# Mutations in a helical minibinder against a gammaproteobacterial GTP-binding protein

The surface covered by the binder consisted mostly of loops, with a short stretch of helix and a strand residue, and it mixed charged side chains with small hydrophobic patches. It belonged to a GTP-binding protein from Gammaproteobacteria, possibly a single domain, which the 78-residue minibinder met with two helices. All structures were computed rather than measured, and the effect of each change was likewise inferred from how the predicted interface scored.

Target sequence: MSELAKKICLIGDFGVGKTSLVRRCVSNIFSDDYITTVGVKIETKIINLDHENSLKLIIWDIAGTDNLDNLKMSYLQGASGYILVADGTRRNTLTSALALKQEVDLRLNTPPYQLLLNKADLLADWELEEDDYLMLKEKGIHFRKSSALTGFAVEEAFEKLARVL

Starting design: SEALREKYQAKFAEEQARYLRRSAELTRQLRALERSPDYDPERARSLLAQRDQLDDELFDREQELKRQYRREAAEEAQ

The predicted pose of the binder on its target:
């Protein structure tokens, strides 16, 4: 029985910690020279949908940016979904992530997504407030908090995304 | 054994505490730099890279502790 494979992209501003989140989900896979040359790190993860079915996620971890130029937009081609990452200790990265979301949704016709608000373990430095959450809710944007100390939120994001691809 | 699990739980907690202190300090430096009229984008990227390195270091140390735990647990089982 052939294994299904779906491409997803991981996007976000510089330094939000998105590559580290992927690394925790795909074990000790290190980046190769492709990432240095073209600005993308490609990883794979197998998601078990049920006892008999699995999905292979091809994860395109796109180098951090606050905007998508024509080259980076080409990396989104063929993606079935995406993950946005923002750093909850730096509000401007949420602003950047939402701008990126607008660009992706326009180009790919609003594919399934997950939003991660990273660095949740830095409680004293967390910058997001109730008004930020209300704004996301008004826009219909669901999110999860994530951190380097816990892998559950990232694993749940991959799994939830996989189940709607 | 319970003693072995407690030993390694303490080791994980120590690594996590060290990570949190260092990551919070870099985050505060970054925010101070971002609010400064003398903002230097190269320094900001350096601070961000250092935070990324801390994330990688924590992961590597946790993997090593897991390997050590498994070795000691196997020795106890003999």
């Amino acid at each position: 029985m052939s294994e299904l494979a779906k491409k997803i992209c991981l996007i976000g501003d510089f330094g939000v910690g998105k590559t580290s989140l992927v690394r925790r989900c795909v074990s000790n896979i290190f980046s190769d020279d492709y990432i240095t040359t073209v600005g993308v790190k490609i990883e794979t993860k197998i998601i078990n949908l049920d006892h008999e079915n699995s999905l292979k996620l091809i994860i395109w971890d796109i180098a951090g940016t606050d905007n998508l130029d024509n080259l980076k937009m080409s990396y989104l081609q063929g993606a079935s979904g995406y993950i946005l990452v923002a750093d909850g200790t730096r509000r401007n990265t949420l602003t950047s992530a939402l701008a990126l979301k607008q660009e992706v949704d326009l180009r790919l016709n609003t594919p399934p997504y997950q939003l991660l608000l990273n660095k949740a373990d830095l409680l004293a430095d967390w910058e997001l407030e109730e008004d930020d959450y209300l704004m996301l809710k008004e826009k219909g944007i669901h999110f999860r908090k994530s951190s380097a100390l816990t892998g559950f939120a990232v694993e749940e994001a991959f799994e939830k995304l996989a189940r709607v691809l | 054994s319970e003693a072995l699990r407690e030993k390694y739980q303490a080791k994980f907690a120590e690594e996590q505490a060290r990570y949190l202190r260092r990551s919070a300090e870099l985050t505060r430096q970054l925010r101070a730099l971002e609010r400064s009229p003398d903002y230097d984008p190269e320094r900001a990227r350096s601070l961000l890279a250092q935070r990324d390195q801390l994330d990688d270091e924590l992961f590597d140390r946790e993997q090593e502790l897991k390997r050590q735990y498994r070795r000691e647990a196997a020795e106890e089982a003999q």

Each candidate was made from the best design so far and compared with it. Mutations and unqualified residues refer to the binder; target residues are identified as such.

## Arg45Lys, Leu48Val and Leu58Asn

This candidate scored far below the starting design, and no reliable binding mode was found. On helix 2, Arg45 had rested against target Phe14, and Leu48 against target Phe14, Gly15 and Arg90, while Leu58 only grazed the target. Smaller side chains may have left the Phe14 patch poorly covered.

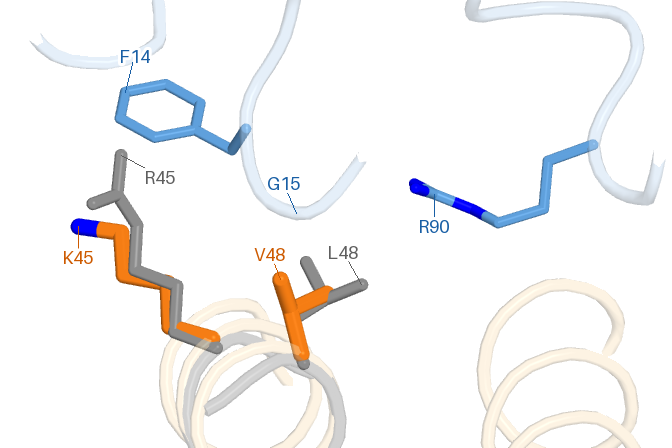
Leu48Val and Arg45Lys overlaid on the earlier pose near target Phe14, Gly15 and Arg90, with old side chains gray, new ones orange and target residues blue. In every panel, a dashed line is a polar contact in that particular model; the text goes by what most predictions agree on, which may be fewer bonds.

## Phe59Asn and Glu62Leu

Phe59Asn with Glu62Leu gave a much poorer predicted binder that could not be placed with confidence. Phe59 had lain against target Arg23 and Arg24, and Glu62 had formed a salt bridge with the latter. Losing both an aromatic face and a counter-charge probably left these arginines without suitable partners.

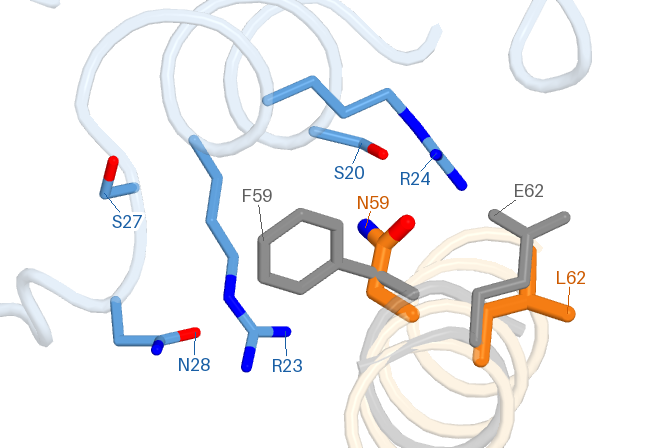
Phe59Asn and Glu62Leu overlaid on the earlier pose beside target Ser20, Arg23 and Arg24.

## Ser23Lys, Gln63Glu and Tyr69Leu

These mutations were predicted to stabilize the complex greatly and were carried forward. On helix 1, Ser23 had touched only target Leu122. Lys23 kept that contact, reached target Leu149 and formed a salt bridge with target Asp121, despite lying near target Lys119. Arg31 also gained a bridge to target Glu127, while Gln16 and Tyr19 lost packing. Positions 63 and 69 made no lasting contact, so the lysine was the likeliest contributor, although it was not tested alone.

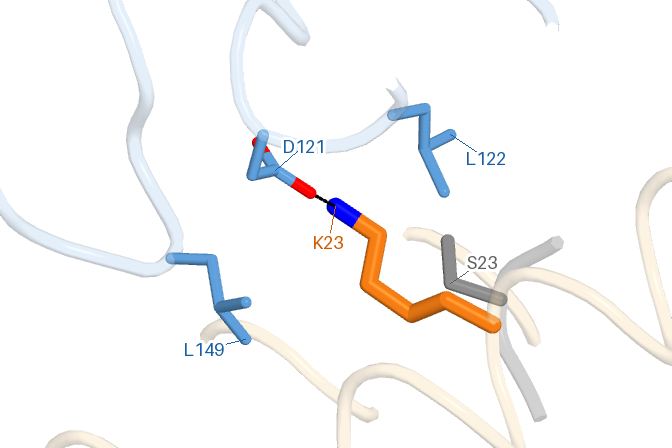
Ser23Lys with target Asp121, Leu122 and Leu149.

## Arg31His, Arg45Tyr and Leu48Asp

The resulting candidate scored far below the best design so far and docked differently. Arg31 had bridged target Asp125 and Glu127 and hydrogen-bonded to the target backbone, which a shorter, mostly neutral histidine would struggle to reproduce. In the new pose, His31 hydrogen-bonded to target Glu159, Tyr45 had left target Phe14, and Asp48 paired with target Lys160.

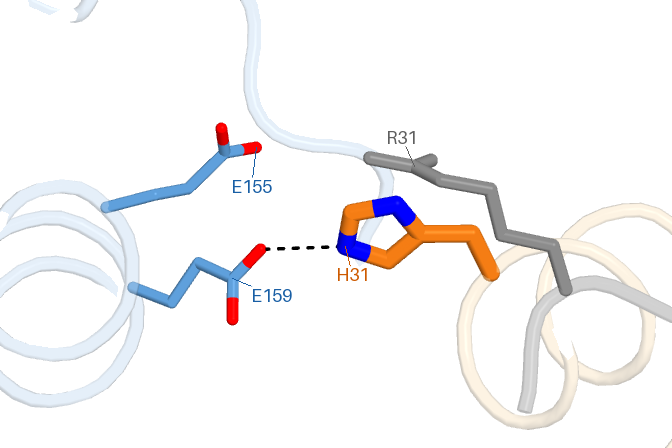
Arg31His near target Glu155 and Glu159, with the old binder overlaid on the new pose.

## Gln16Leu, Asp56Ser and Phe59Asp

Together these were predicted to destabilize the complex severely, leaving its arrangement uncertain. Gln16 had been peripheral, but Asp56 had hydrogen-bonded to target Ser20 and bridged target Arg23. Serine removed that charge, and an aspartate at 59, although complementary to the target arginines, probably could not replace the broad phenylalanine ring.

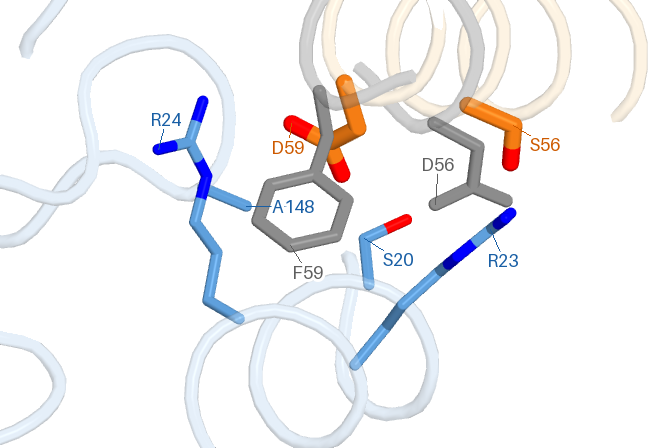
Phe59Asp and Asp56Ser overlaid on the earlier pose with target Ser20, Arg23, Arg24 and Ala148.

## Arg51Asp and Phe59Trp

This pair made a far poorer predicted binder, with no dependable pose. Arg51 had reached between target Arg90 and Lys119 to form a salt bridge with target Asp87. Aspartate might have suited the basic neighbors, but it was short and carried the same charge as that partner. The bulkier Trp59 may also have fitted poorly.

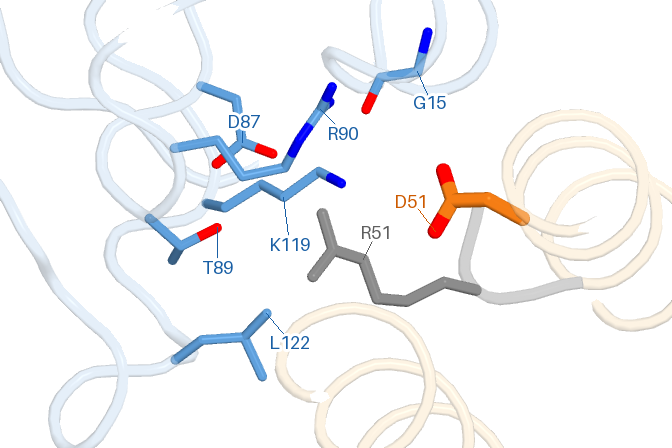
Arg51Asp among target Asp87, Thr89, Arg90, Lys119 and Leu122.

## Asp52Ser and Leu58Tyr

With Asp52Ser and Leu58Tyr, the design scored far lower and no convincing complex emerged. Serine could not maintain the salt bridge from Asp52 to target Lys119. Tyrosine may additionally have crowded target Leu149, against which Leu58 had packed.

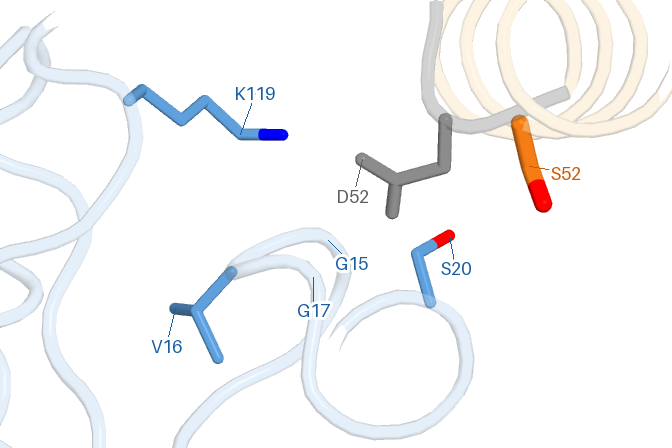
Asp52Ser overlaid on the earlier pose near target Gly15, Ser20 and Lys119.

## Arg51Lys, Asp55Glu and Asp60Gly

This combination was a poorer predicted binder and adopted another pose. Lys51 paired with target Glu156 instead of Asp87, and Glu55 left target Ala148 and Leu149 for Arg144. Gly60 lost the bridge to target Arg23. Preserving charge at 51 and 55 did not preserve the interface, though the helix-weakening glycine may have shared responsibility.

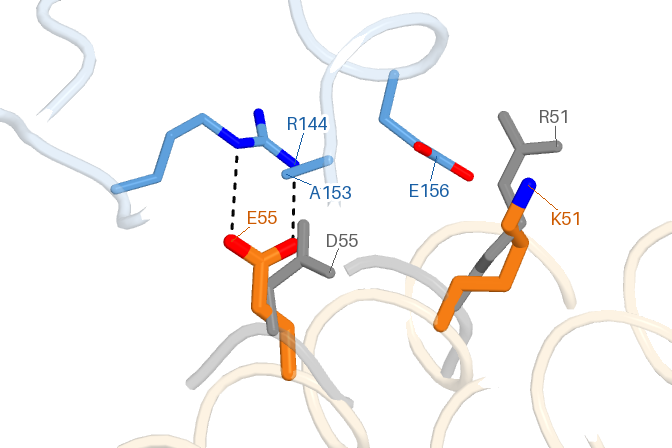
Arg51Lys and Asp55Glu near target Arg144 and Glu156, with the old binder overlaid on the new pose.

## Gln16Glu, Ala24Arg and Leu47Ile

The candidate bearing these mutations scored above the best design so far and replaced it. Glu16 settled against target Thr150, which glutamine had only brushed. Arg24 lightly touched target Leu122 and Asp125, and position 47 stayed clear of the target. Arg31 lost its bridge to target Asp125, so the contacts did not clearly explain the gain.

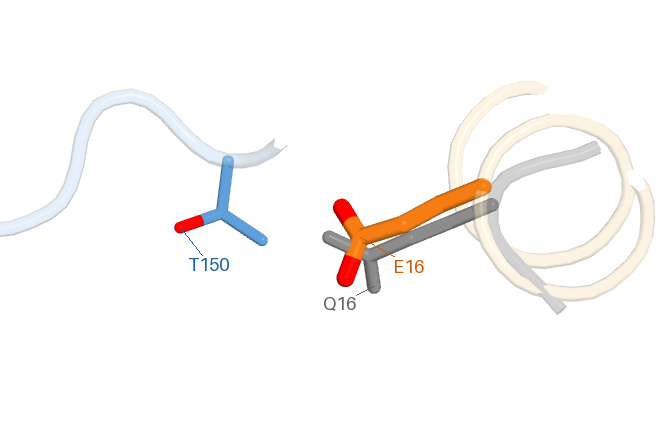
Gln16Glu beside target Thr150.

## Lys23Leu and Asp52His

Strong destabilization was predicted for this pair, and the binder's position was unresolved. Both mutations removed salt bridges, from Lys23 to target Asp121 and from Asp52 to target Lys119. Leucine could in principle have packed against the nearby target leucines, but it offered no charge.

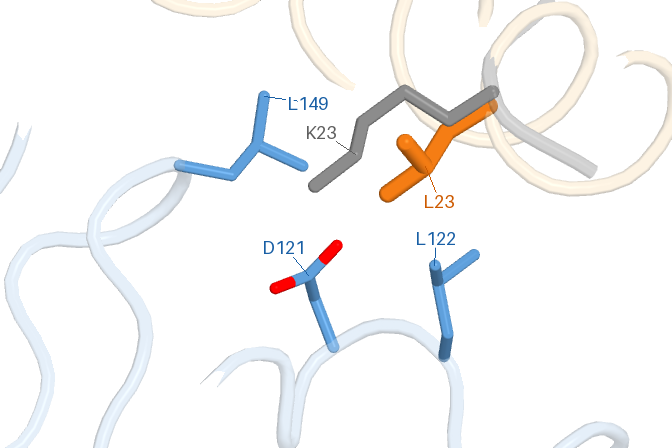
Lys23Leu overlaid on the earlier pose with target Asp121, Leu122 and Leu149.

## Leu48Arg and Leu58Asn

These substitutions yielded a much poorer predicted binder without a trustworthy pose. Leu48 had packed against target Phe14 and Arg90, where an arginine would probably meet repulsion. Asn58 put a polar group where leucine had contacted target Leu149.

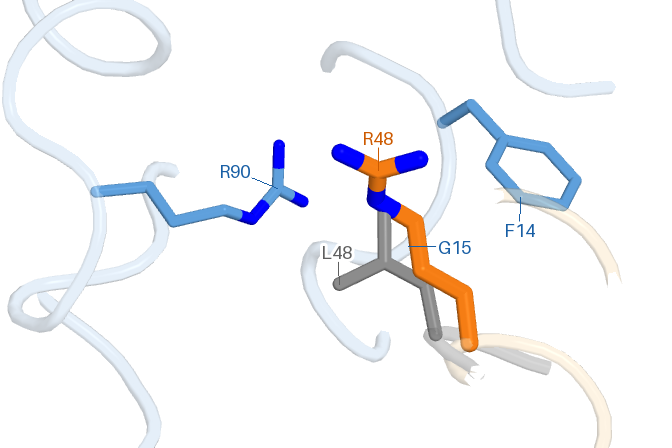
Leu48Arg overlaid on the earlier pose near target Phe14, Gly15 and Arg90.

## Leu48Ile and Leu58Ala

Leu48Ile with Leu58Ala was predicted to stabilize the complex, and both were retained. Ile48 kept the contacts with target Phe14 and Arg90 and added Gly15, suggesting a better hydrophobic fit. Ala58 scarcely reached target Leu149, so a large side chain there appeared dispensable. Glu16 gained contact with that leucine as Lys23 lost it.

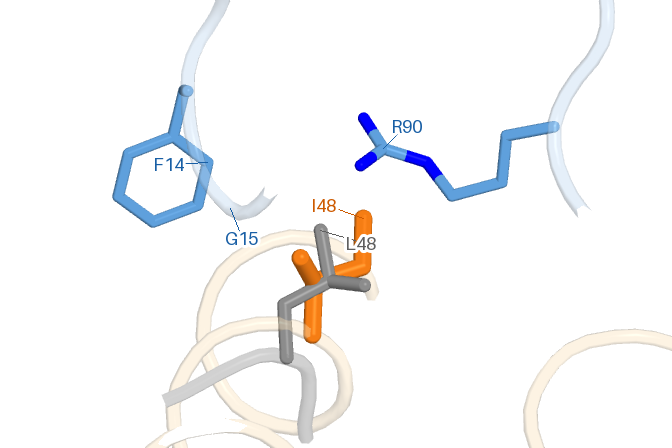
Leu48Ile with target Phe14, Gly15 and Arg90.

## Leu20Ala and Thr27Met

This candidate scored far below the best design so far. Met27 added target Leu122 to the threonine's contact with target Asp125, but Ala20 no longer reached target Asp121 or Leu149, and Glu16 also lost the latter. Uncovering that leucine may have outweighed the added contacts.

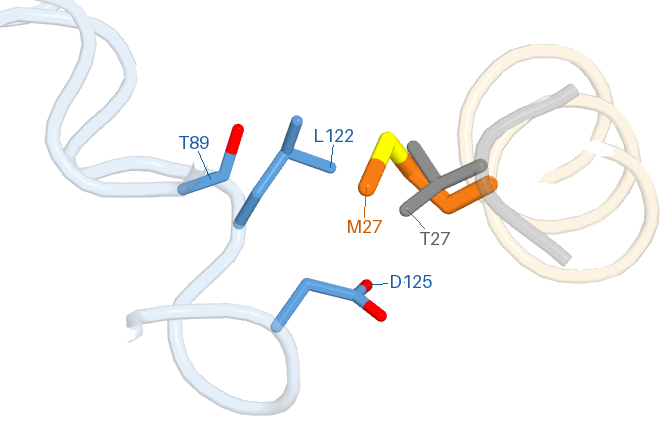
Thr27Met with target Thr89, Leu122 and Asp125.

## Arg51Met, Asp60Phe and Glu62Lys

The three mutations were predicted to be heavily destabilizing, and no pose was well supported. Met51 could not reproduce the arginine's bridge to target Asp87 or its hydrogen bond to target Thr89. Phe60 gave up the bridge to target Arg23, and Lys62 replaced attraction to target Arg24 with likely repulsion.

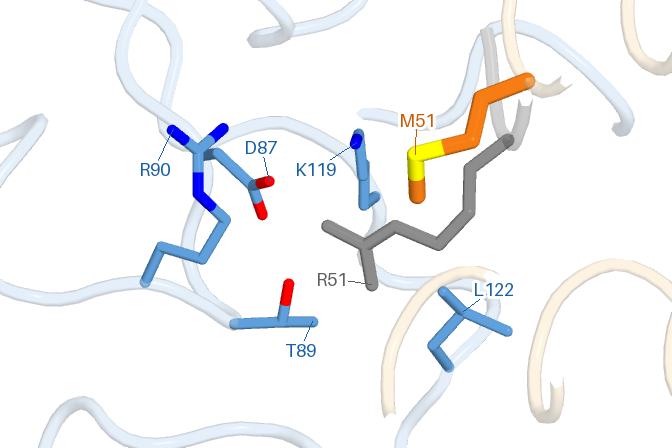
Arg51Met among target Asp87, Thr89, Arg90, Lys119 and Leu122.

## Glu16Ser and Leu30Glu

A far poorer predicted binder resulted from these helix 1 mutations, and its pose shifted. Glu16 had packed against target Leu149 and Thr150, whereas Ser16 only skimmed the leucine. Glu30 formed no lasting contact, although Leu30 had been close to target Arg90. Reduced reach at 16 may have loosened the helix.

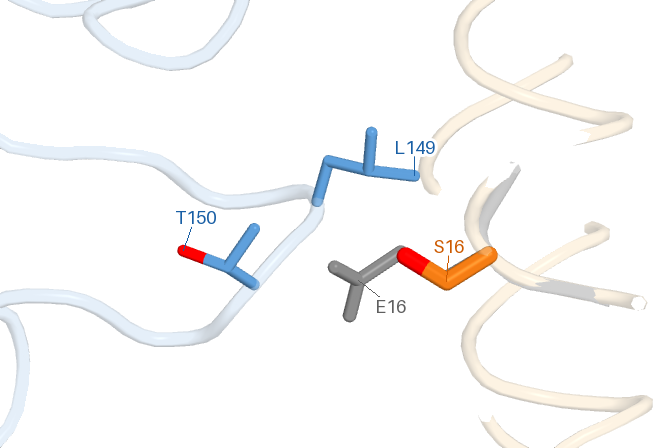
Glu16Ser beside target Leu149 and Thr150.

## The best design and the target's preferences

The best design carried Gln16Glu, Ser23Lys, Ala24Arg, Leu47Ile, Leu48Ile, Leu58Ala, Gln63Glu and Tyr69Leu. It scored far above the starting design, and its interface was predicted with confidence.

Final design: SEALREKYQAKFAEEEARYLRRKRELTRQLRALERSPDYDPERARSIIAQRDQLDDEAFDREEELKRQLRREAAEEAQ

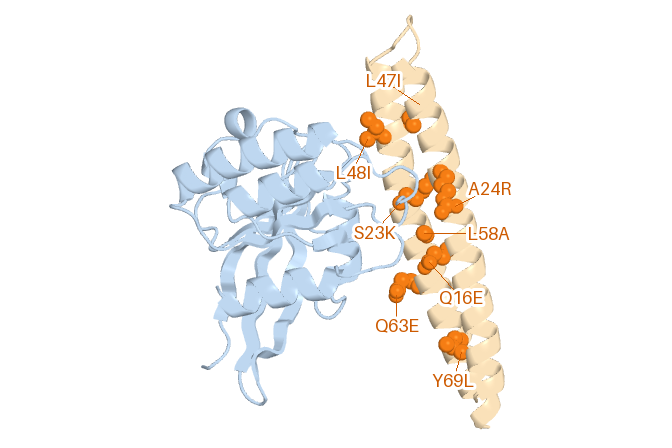
The final complex, with the target pale blue, the binder pale orange and side chains that differ from the start as orange spheres.

Because mutations were always combined, preferences at single positions remained inferences. The predictions favored long basic side chains facing the target's acids: Lys23 at Asp121, Arg31 at Glu127 and Arg51 at Asp87. They favored acids facing its bases: Asp52 at Lys119, Asp56 and Asp60 at Arg23, and Glu62 at Arg24.

Favored packing came from Ile48 and Arg45 on target Phe14, Phe59 on target Arg23 and Arg24, and Glu16 and Leu20 around target Leu149, with alanine sufficient at 58. The predictions argued against removing or reversing the paired charges, shortening side chains at 16 or 20, placing a charge at 48, using asparagine or tyrosine at 58, and replacing Arg51 or Phe59, even with similar residues.